Student: How can an antibody grip a surface that mixes greasy side chains with many acidic ones? The target is a bacterial Archease domain-containing protein.

Target sequence: MHELFEHTADLGLRATAPALDALFAEVAACLVSAMVEDPARVQPAQELQIEIAGADREFLLFDWLKELLLRFETDRMLFASFDVRVGEAGLTATVRGESFDPDRHTFAHEVKAITYHELKVIEVDGAWLAEVIVDI

Starting antibody Fv: VH: EVQLVESGGGLVQPGGSLRLSCAASGFISLLGWIHWVRQAPGKGLEWVASIFPYDGDTYYADSVKGRFTISADTSKNTAYLQMNSLRAEDTAVYYCAREDMIEGVSGMQYWGQGTLVTVSS VL: DIQMTQSPSSLSASVGDRVTITCRASQSVKLYLAWYQQKPGKAPKLLIYSASSLQSGVPSRFSGSRSGTDFTLTISSLQPEDFATYYCQQNFLNPWTFGQGTKVEIK

Folding the sequences together gives this model.
């Protein structure tokens, strides 16, 4: 599951999952929920493959979210589903979504950047937690 | 099965203090919220305070900021509400509630029976 | 602060009636909306979370829906055990706020 939280003038993303692969998918879904009013209206019409190298889980999460944000900024791409595999040397993902459509999608926040502030990826009580602050 | 039991309610004079406890039984994850919610006699529900025990983040209703302190002792599966400078309008049944993020439920799934706090001169 | 306004404040209904309770948020709460049932002398009970998801053990006659900032709890066929007070709550942004409640009474 995931939730948004207030952090001064910015916005926090928090997610939990039973496994690291699912955690990265949940944080991505949380990012989309910050960007649009109703994420359920994003259709999984197009499929993309994403590969990101990195051994540090926290920096890998940062780079993962930055890639999704970049795809929105450059291609107006919004994502509905995320199949993520996180390994020791990075991640691979199949993501599905569509281009922003003003008839179906309403902006919520303008997410300007992913930050390193309070960035964490930790295992607690047999589950995973991620937190990160985004600039809005 | 998660069960929550509040204790520490009672009669107190205005300006006084009380400490409420919320003891949990069963498995309690650090990844979830503990809330205090109160209900004045004949009135609706009012959120009072919340804590996320993993990192100790706390939040308060404006009506109690600076007077009430929520805390958790994770080794004892117990949360507390320290209530200072009590006023007549703080008279209510106080419930503790739990939101467990691992279960994927975005809501207060578990509630205690409540403990009555009466502030009267 | 996000204000949650319920309507009606009370209603009278008969067993078997379809009952609809609405909750309006003063600003967007996305899907972060829960519904609770409370009977006299008892703690609240979670019915619906995330606007439309049914909590485990809650009868399927209960449903929730969203249209923008308007949320609806529906009881498709009222049963004797459903006479209670119902609260909505937003858990999007602090302070997390409850609606004022809707009392459902026997007609």
């Amino acid at each position: 599951m995931h939730e948004l939280f207030e952090h001064t003038a910015d916005l926090g993303l928090r997610a939990t999952a039973p496994a690291l692969d699912a955690l990265f998918a949940e944080v991505a879904a949380c990012l989309v929920s910050a960007m649009v009013e109703d994420p359920a209206r994003v259709q999984p019409a197009q499929e993309l493959q994403i590969e990101i190298a990195g051994a540090d889980r926290e920096f890998l999460l940062f780079d993962w979210l930055k890639e999704l944000l970049l795809r929105f900024e450059t291609d107006r791409m919004l994502f509905a589903s995320f199949d993520v595999r996180v390994g020791e040397a990075g991640l691979t993902a199949t993501v599905r979504g569509e281009s922003f459509d003003p008839d179906r999608h309403t902006f919520a926040h303008e997410v300007k950047a992913i930050t390193y502030h309070e960035l964490k990826v930790i295992e607690v009580d047999g589950a995973w937690l991620a937190e990160v602050i985004v600039d809005i | 099965e998660v069960q929550l039991v509040e204790s520490g309610g009672g009669l107190v004079q205005p300006g006084g203090s009380l400490r409420l406890s919320c003891a949990a039984s069963g498995f309690i994850s650090l990844l979830g919220w503990i809330h205090w919610v109160r209900q004045a006699p004949g009135k609706g529900l009012e959120w009072v305070a919340s804590i996320f025990p993993y990192d100790g983040d706390t939040y308060y209703a404006d009506s109690v900021k600076g007077r009430f302190t929520i805390s958790a002792d994770t080794s004892k599966n117990t949360a507390y509400l320290q209530m200072n400078s009590l006023r007549a309008e703080d008279t209510a049944v106080y419930y503790c509630a739990r939101e467990d993020m691992i279960e994927g439920v975005s809501g207060m799934q578990y509630w205690g029976q409540g403990t009555l706090v009466t502030v009267s001169s | 602060d996000i204000q949650m306004t319920q309507s009606p404040s009370s209603l009278s209904a008969s067993v078997g009636d379809r009952v609809t309770i609405t909750c309006r948020a003063s600003q967007s709460v996305k899907l972060y909306l829960a519904w609770y049932q409370q009977k006299p002398g008892k703690a609240p009970k979670l019915l619906i979370y995330s606007a439309s998801s049914l909590q485990s053990g809650v009868p399927s006659r209960f449903s929730g829906s969203r249209s923008g900032t308007d949320f609806t709890l529906t009881i498709s066929s009222l049963q004797p055990e459903d006479f209670a007070t119902y609260y909505c709550q937003q858990n999007f942004l602090n302070p997390w706020t409850f609606g004022q409640g809707t009392k459902v009474e026997i007609k």

Tutor: It must cover exposed hydrocarbon while accommodating charges that prefer water. The site is largely strands, with adjoining loops and helical residues. All structures and binding outcomes here are predictions from modeled interfaces, not measurements.

Numbering is sequential along each chain. Antibody residues carry VH or VL; unlabeled residues are the target's. Each variant is compared with the template, the best design so far.

Student: What happens with VH Y54D and E99H?

Tutor: The variant comes out far behind in the prediction, with no reliable placement. VH Tyr54, in CDR-H2, normally covers Ile122, Val124 and Leu129, a greasy patch that aspartate probably suits poorly. That could outweigh removing VH Glu99's charge near Glu3, though the effects aren't separated.

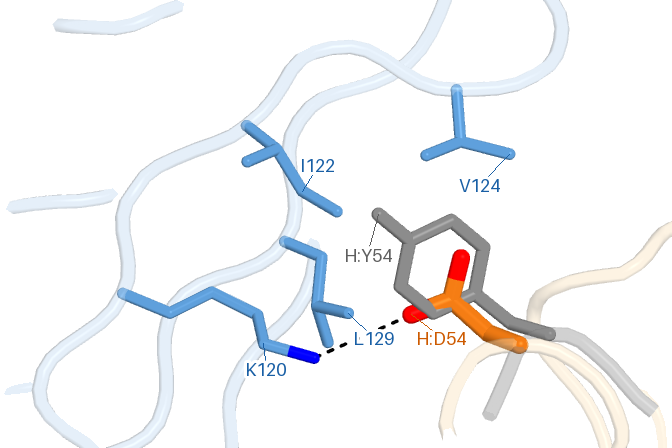
VH Y54D near Ile122, Val124 and Leu129, with the old side chain gray, the new orange and target residues blue. These views use one predicted model apiece and draw its polar contacts as dashes; a bond that most other predictions lack is treated as absent in the text.

Student: And VH L30F and Y54G with VL S28E and L93H?

Tutor: This comes out behind in the prediction. VH Gly54 scarcely reaches the greasy patch, and VH Phe30 loses leucine's Val124 contact and backbone hydrogen bond with Asp125. VL Glu28 replaces a hydrogen bond to Glu37 with likely repulsion. VL His93 gains a hydrogen bond to Glu6, apparently too little compensation.

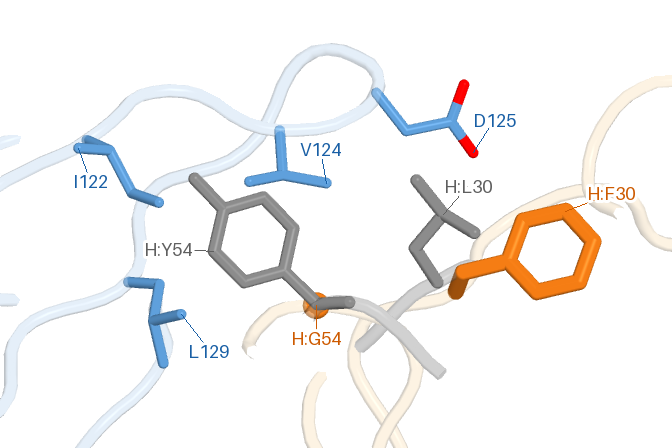
VH Y54G and L30F beside Ile122, Val124, Asp125 and Leu129.

Student: What about VH L30Y, D55T, D57Q and G104T?

Tutor: The prediction puts it far behind, without a dependable pose. Threonine removes VH Asp55's charge near Glu131, but glutamine cannot keep VH Asp57's salt bridge to Arg14. That loss, or a ring at VH 30, may be responsible.

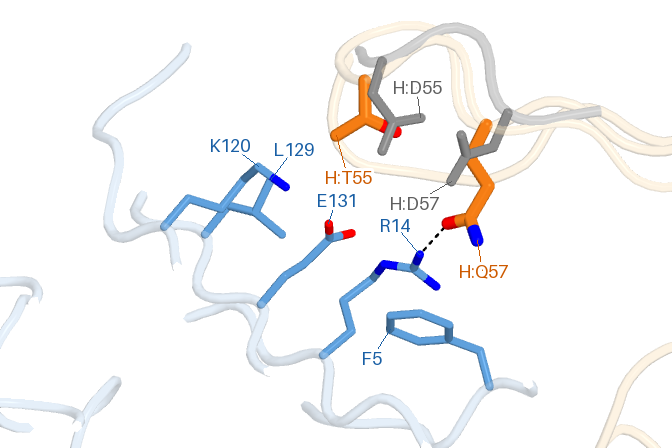
VH D55T and D57Q near Arg14 and Glu131.

Student: Suppose we combine VH L31F, M101T and G104S with VL Y32L?

Tutor: It also comes out far behind, its placement uncertain. In the template, VH Leu31 nestles against Thr16, Val124 and Leu129, while VH Met101, in CDR-H3, spans Met1, Glu3, Arg14 and Thr16. Phenylalanine may crowd the former spot and threonine underfill the latter.

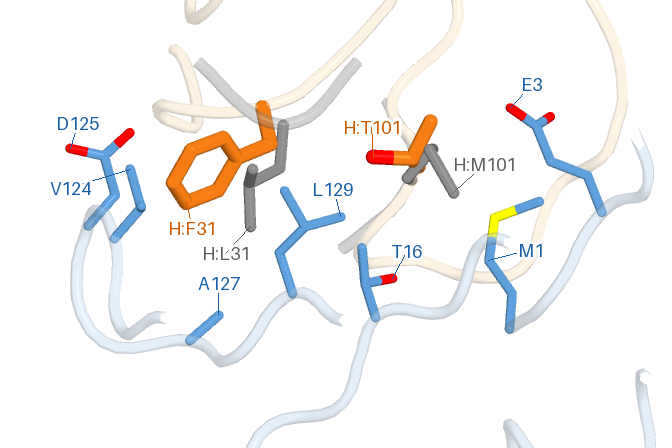
VH L31F and M101T, overlaid on the earlier design's pose, near Glu3, Thr16, Val124 and Leu129.

Student: How do VH M108L and VL L31N and Y32W fare?

Tutor: Far behind in the prediction, with no convincing complex. Only VL Tyr32, against Glu3, has a steady target contact to lose, so the contacts explain little.

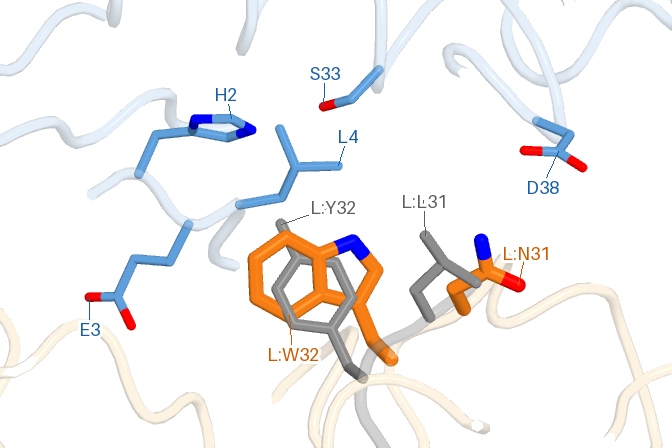
VL Y32W and L31N beside Glu3, Leu4, Ser33 and Asp38.

Student: And VH M101T with VL L93Y?

Tutor: The pair lands far behind, with no settled pose. Both variants carrying VH Thr101 fare this way, suggesting that methionine's flexible reach matters. However, VL Leu93, against Glu6, changes too.

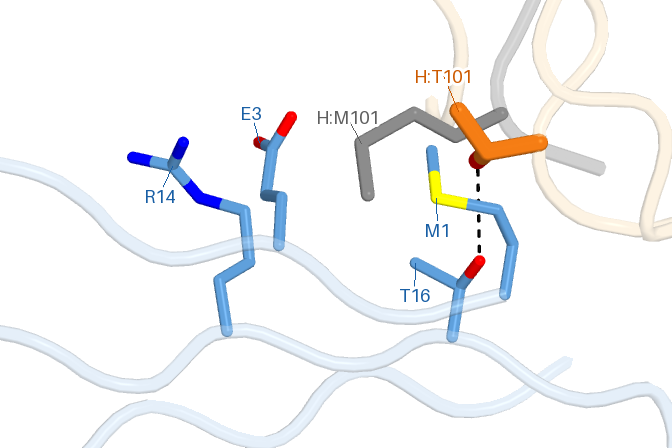
VH M101T near Met1, Glu3, Arg14 and Thr16.

Student: What of VH I102L and G104D with VL Y32W?

Tutor: That comes out about level, so the template stays. VH Leu102 keeps the Ala127 contact, and VH Asp104, like glycine, only grazes Met1. The larger VL Trp32 reaches Leu4 as well as Glu3, while VL Lys30 loses its hydrogen bond to Val36's backbone.

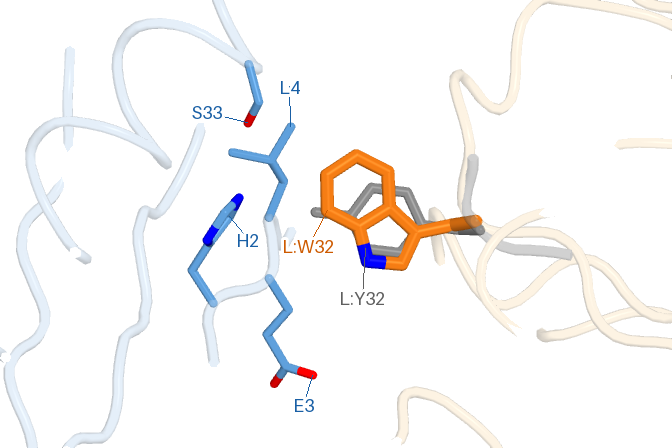
VL Y32W beside His2, Glu3, Leu4 and Ser33.

Student: What about VH L30Q and I102L with VL L31N and L93F?

Tutor: This comes out ahead in the prediction, and all four substitutions enter the template. VH Gln30 preserves the Val124 contact and the backbone hydrogen bond with Asp125, which needs no particular side chain. VH Leu102 still meets Ala127, VL Phe93 meets Glu6, and VL Asn31 brushes Asp38. Such similar contacts leave the gain unexplained.

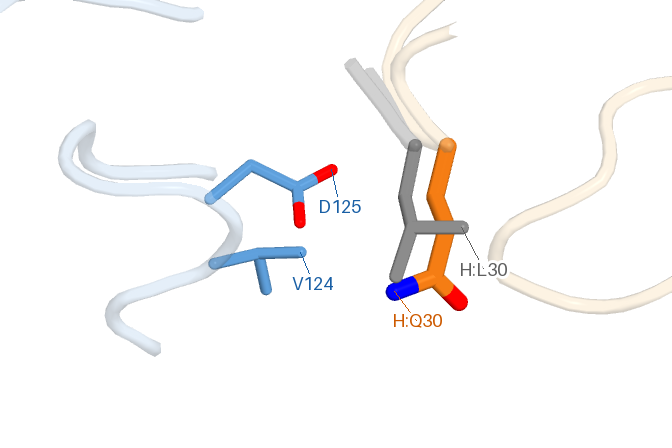
VH L30Q next to Val124 and Asp125.

Student: Now VH E99M and G104D with VL Y32W?

Tutor: The prediction places it ahead, and all three are kept. VH Met99 trades an acid near Glu3 for nonpolar contact with Met1. VL Trp32 gives up tyrosine's hydrogen bond to Leu4's backbone but lies against His2, Leu4 and Ser33, while VL Phe93 spreads onto Leu4, Phe5 and Leu11. VH Asp104 sits near like-charged Glu26.

The other two substitutions appeared in the level variant, so relieving repulsion at VH 99 is a plausible cause, though the backgrounds differ.

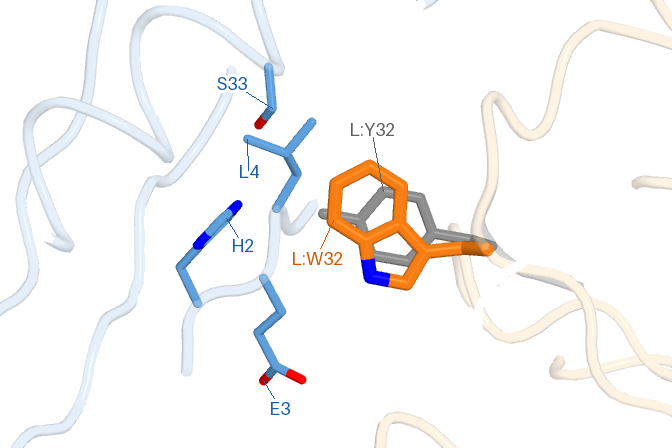
VL Y32W with His2, Glu3, Leu4 and Ser33.

Student: What do VH D57E and S106D do?

Tutor: They come out ahead and join the template. The longer VH Glu57 retains the Arg14 salt bridge. VH Asp106 rests against Met1, which serine hardly reached, and VH Asp104 gains a hydrogen bond to Met1's backbone. A better hold on the target's first residue may contribute.

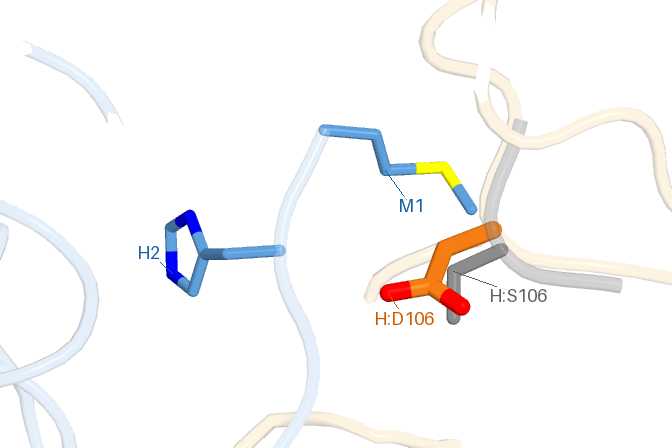
VH S106D beside Met1 and His2.

Student: And VH F27Y and S29H with VL F93E and N94H?

Tutor: In the prediction, that falls far behind. VH Tyr27 and VH His29 both gain hydrogen bonds around Asp125. But VL Glu93 abandons the ring's contacts with Leu4, Phe5 and Leu11 and puts negative charge near Glu6, probably the larger effect.

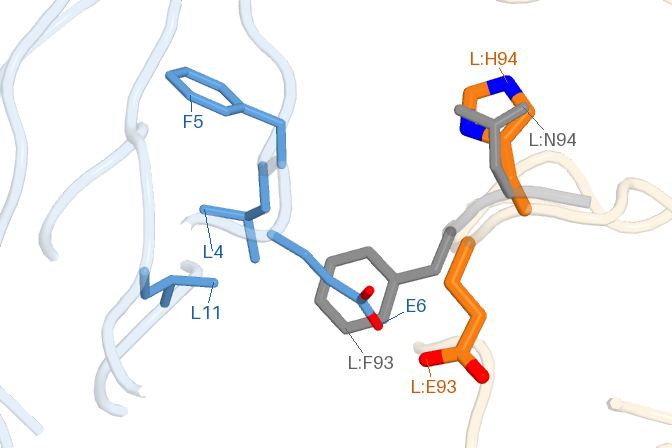
VL F93E and N94H near Leu4, Phe5, Glu6 and Leu11.

Student: What about VH F27R and Q30Y with VL K30M?

Tutor: It comes out far behind, with no trustworthy pose. VL Lys30, in CDR-L1, hydrogen-bonds to the backbone of Ser33 and Ala34, which methionine's side chain cannot mimic. The VH substitutions beside Asp125 may also matter: every variant with a ring at VH 30 has fallen behind, though never with that change alone.

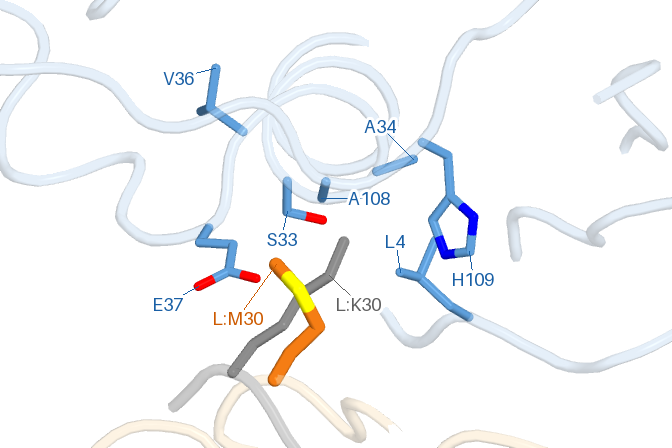
VL K30M near Leu4, Ser33, Ala34 and Val36.

Student: How about VH G32A and M108L with VL F92L and N94H?

Tutor: This set comes out ahead and is carried forward. VL Leu92 keeps the Leu4 contact, which VL Lys30 now shares, and VL His94 merely skims Glu6. Neither VH position steadily touches the target, so any benefit there is presumably indirect.

The template now includes VH M108L, VL L31N and VL Y32W, which together fell far behind earlier. Context evidently matters.

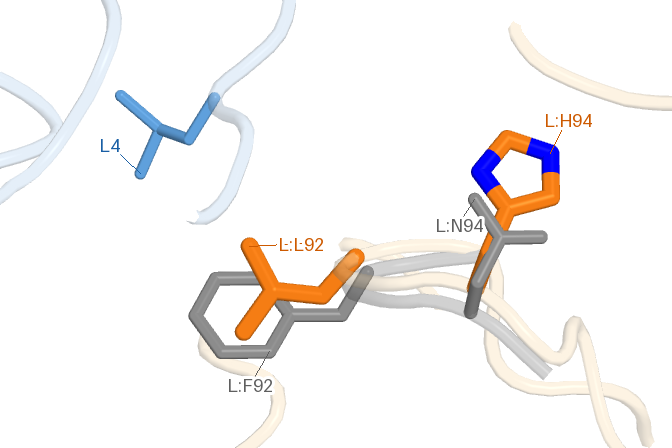
VL F92L and N94H, with Leu4.

Student: And VH S29D with VL F93L?

Tutor: Far behind is the predicted outcome, with placement unresolved. Leucine at VL 93 served in the starting design, but may not replace the ring's broad coverage here. VH Asp29 could also repel Asp125.

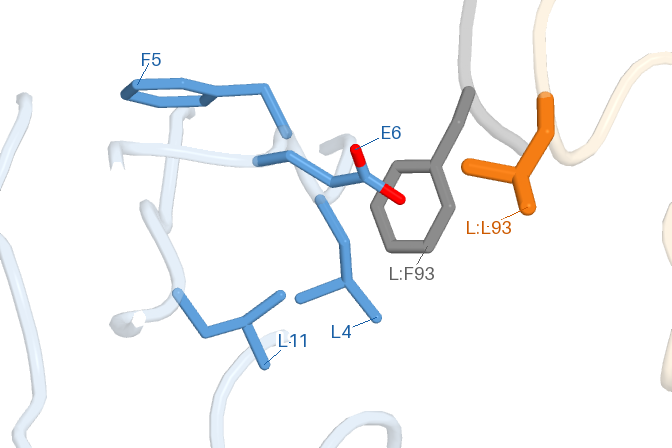
VL F93L beside Leu4, Phe5, Glu6 and Leu11.

Student: What happens with VH S29H, W33F and F52V?

Tutor: The variant comes out far behind, lacking a credible pose. Phenylalanine has no ring NH to keep VH Trp33's hydrogen bond with Glu3, and valine offers Arg14 less surface than VH Phe52. Either could matter, as could VH His29.

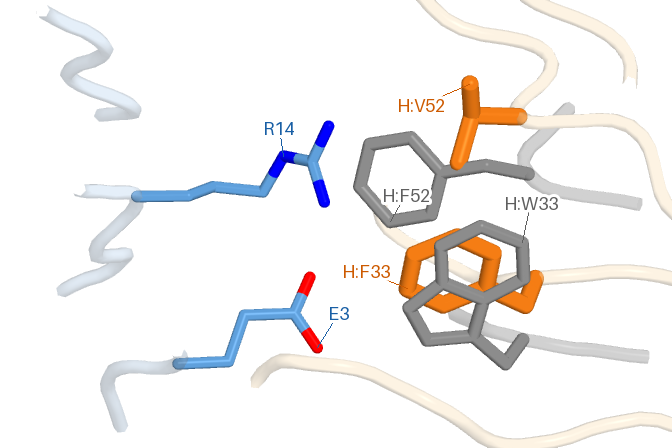
VH W33F and F52V near Glu3 and Arg14.

Student: And VH P53L with VL V29T and W96Y?

Tutor: It comes out ahead in the prediction and becomes the template. None of the new residues steadily touches the target: VL 96 loses its faint Glu3 contact, and VH Gln30 lets go of Val124 and Asp125. The contacts don't explain the gain, though loop shape might.

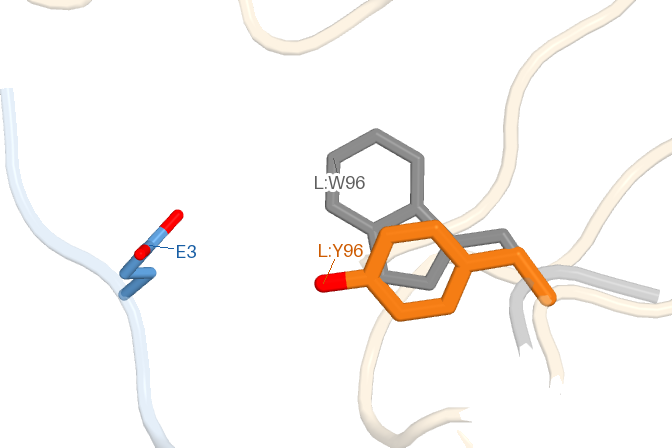
VL W96Y near Glu3.

Student: Which design is best overall?

Tutor: That last variant, which comes out far ahead of the start in the prediction, with a confidently modeled interface.

Final sequence: VH: EVQLVESGGGLVQPGGSLRLSCAASGFISQLAWIHWVRQAPGKGLEWVASIFLYDGETYYADSVKGRFTISADTSKNTAYLQMNSLRAEDTAVYYCARMDMLEDVDGLQYWGQGTLVTVSS VL: DIQMTQSPSSLSASVGDRVTITCRASQSTKNWLAWYQQKPGKAPKLLIYSASSLQSGVPSRFSGSRSGTDFTLTISSLQPEDFATYYCQQNLFHPYTFGQGTKVEIK

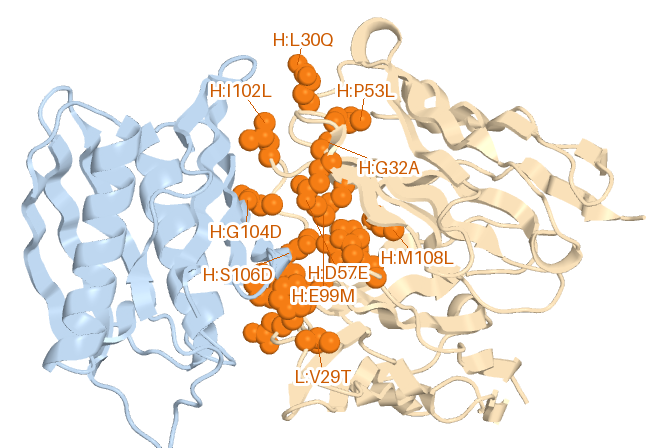
The final complex, with the target pale blue, the binder pale orange and side chains that differ from the start as orange spheres.

Student: So what does this target want?

Tutor: The predictions favor covering two greasy regions. VH Leu31, Phe52 and Tyr54 supply aliphatic and aromatic surface around Ile122, Val124 and Leu129. VL Trp32, Leu92 and Phe93 surround Leu4, with VL Phe93 extending to Phe5 and Leu11. Between them, flexible VH Met99 and VH Met101 meet Met1, and VH Leu102 covers Ala127.

They also favor matched polar partners: an acid at VH 57 for Arg14, VH Trp33's NH for Glu3, and VL Lys30 for Ser33's backbone. VL Ser28 and framework VL Arg66 engage Glu37, and VL Asn31 meets Asp38.

The predictions argue against shrinking VH 54 or VH 101, placing a ring at VH 30, and adding acids at VH 54, VL 28 or VL 93. Acids can still fit elsewhere, as at VH 104 and VH 106 by Met1. Because substitutions came in groups, these preferences remain inferences.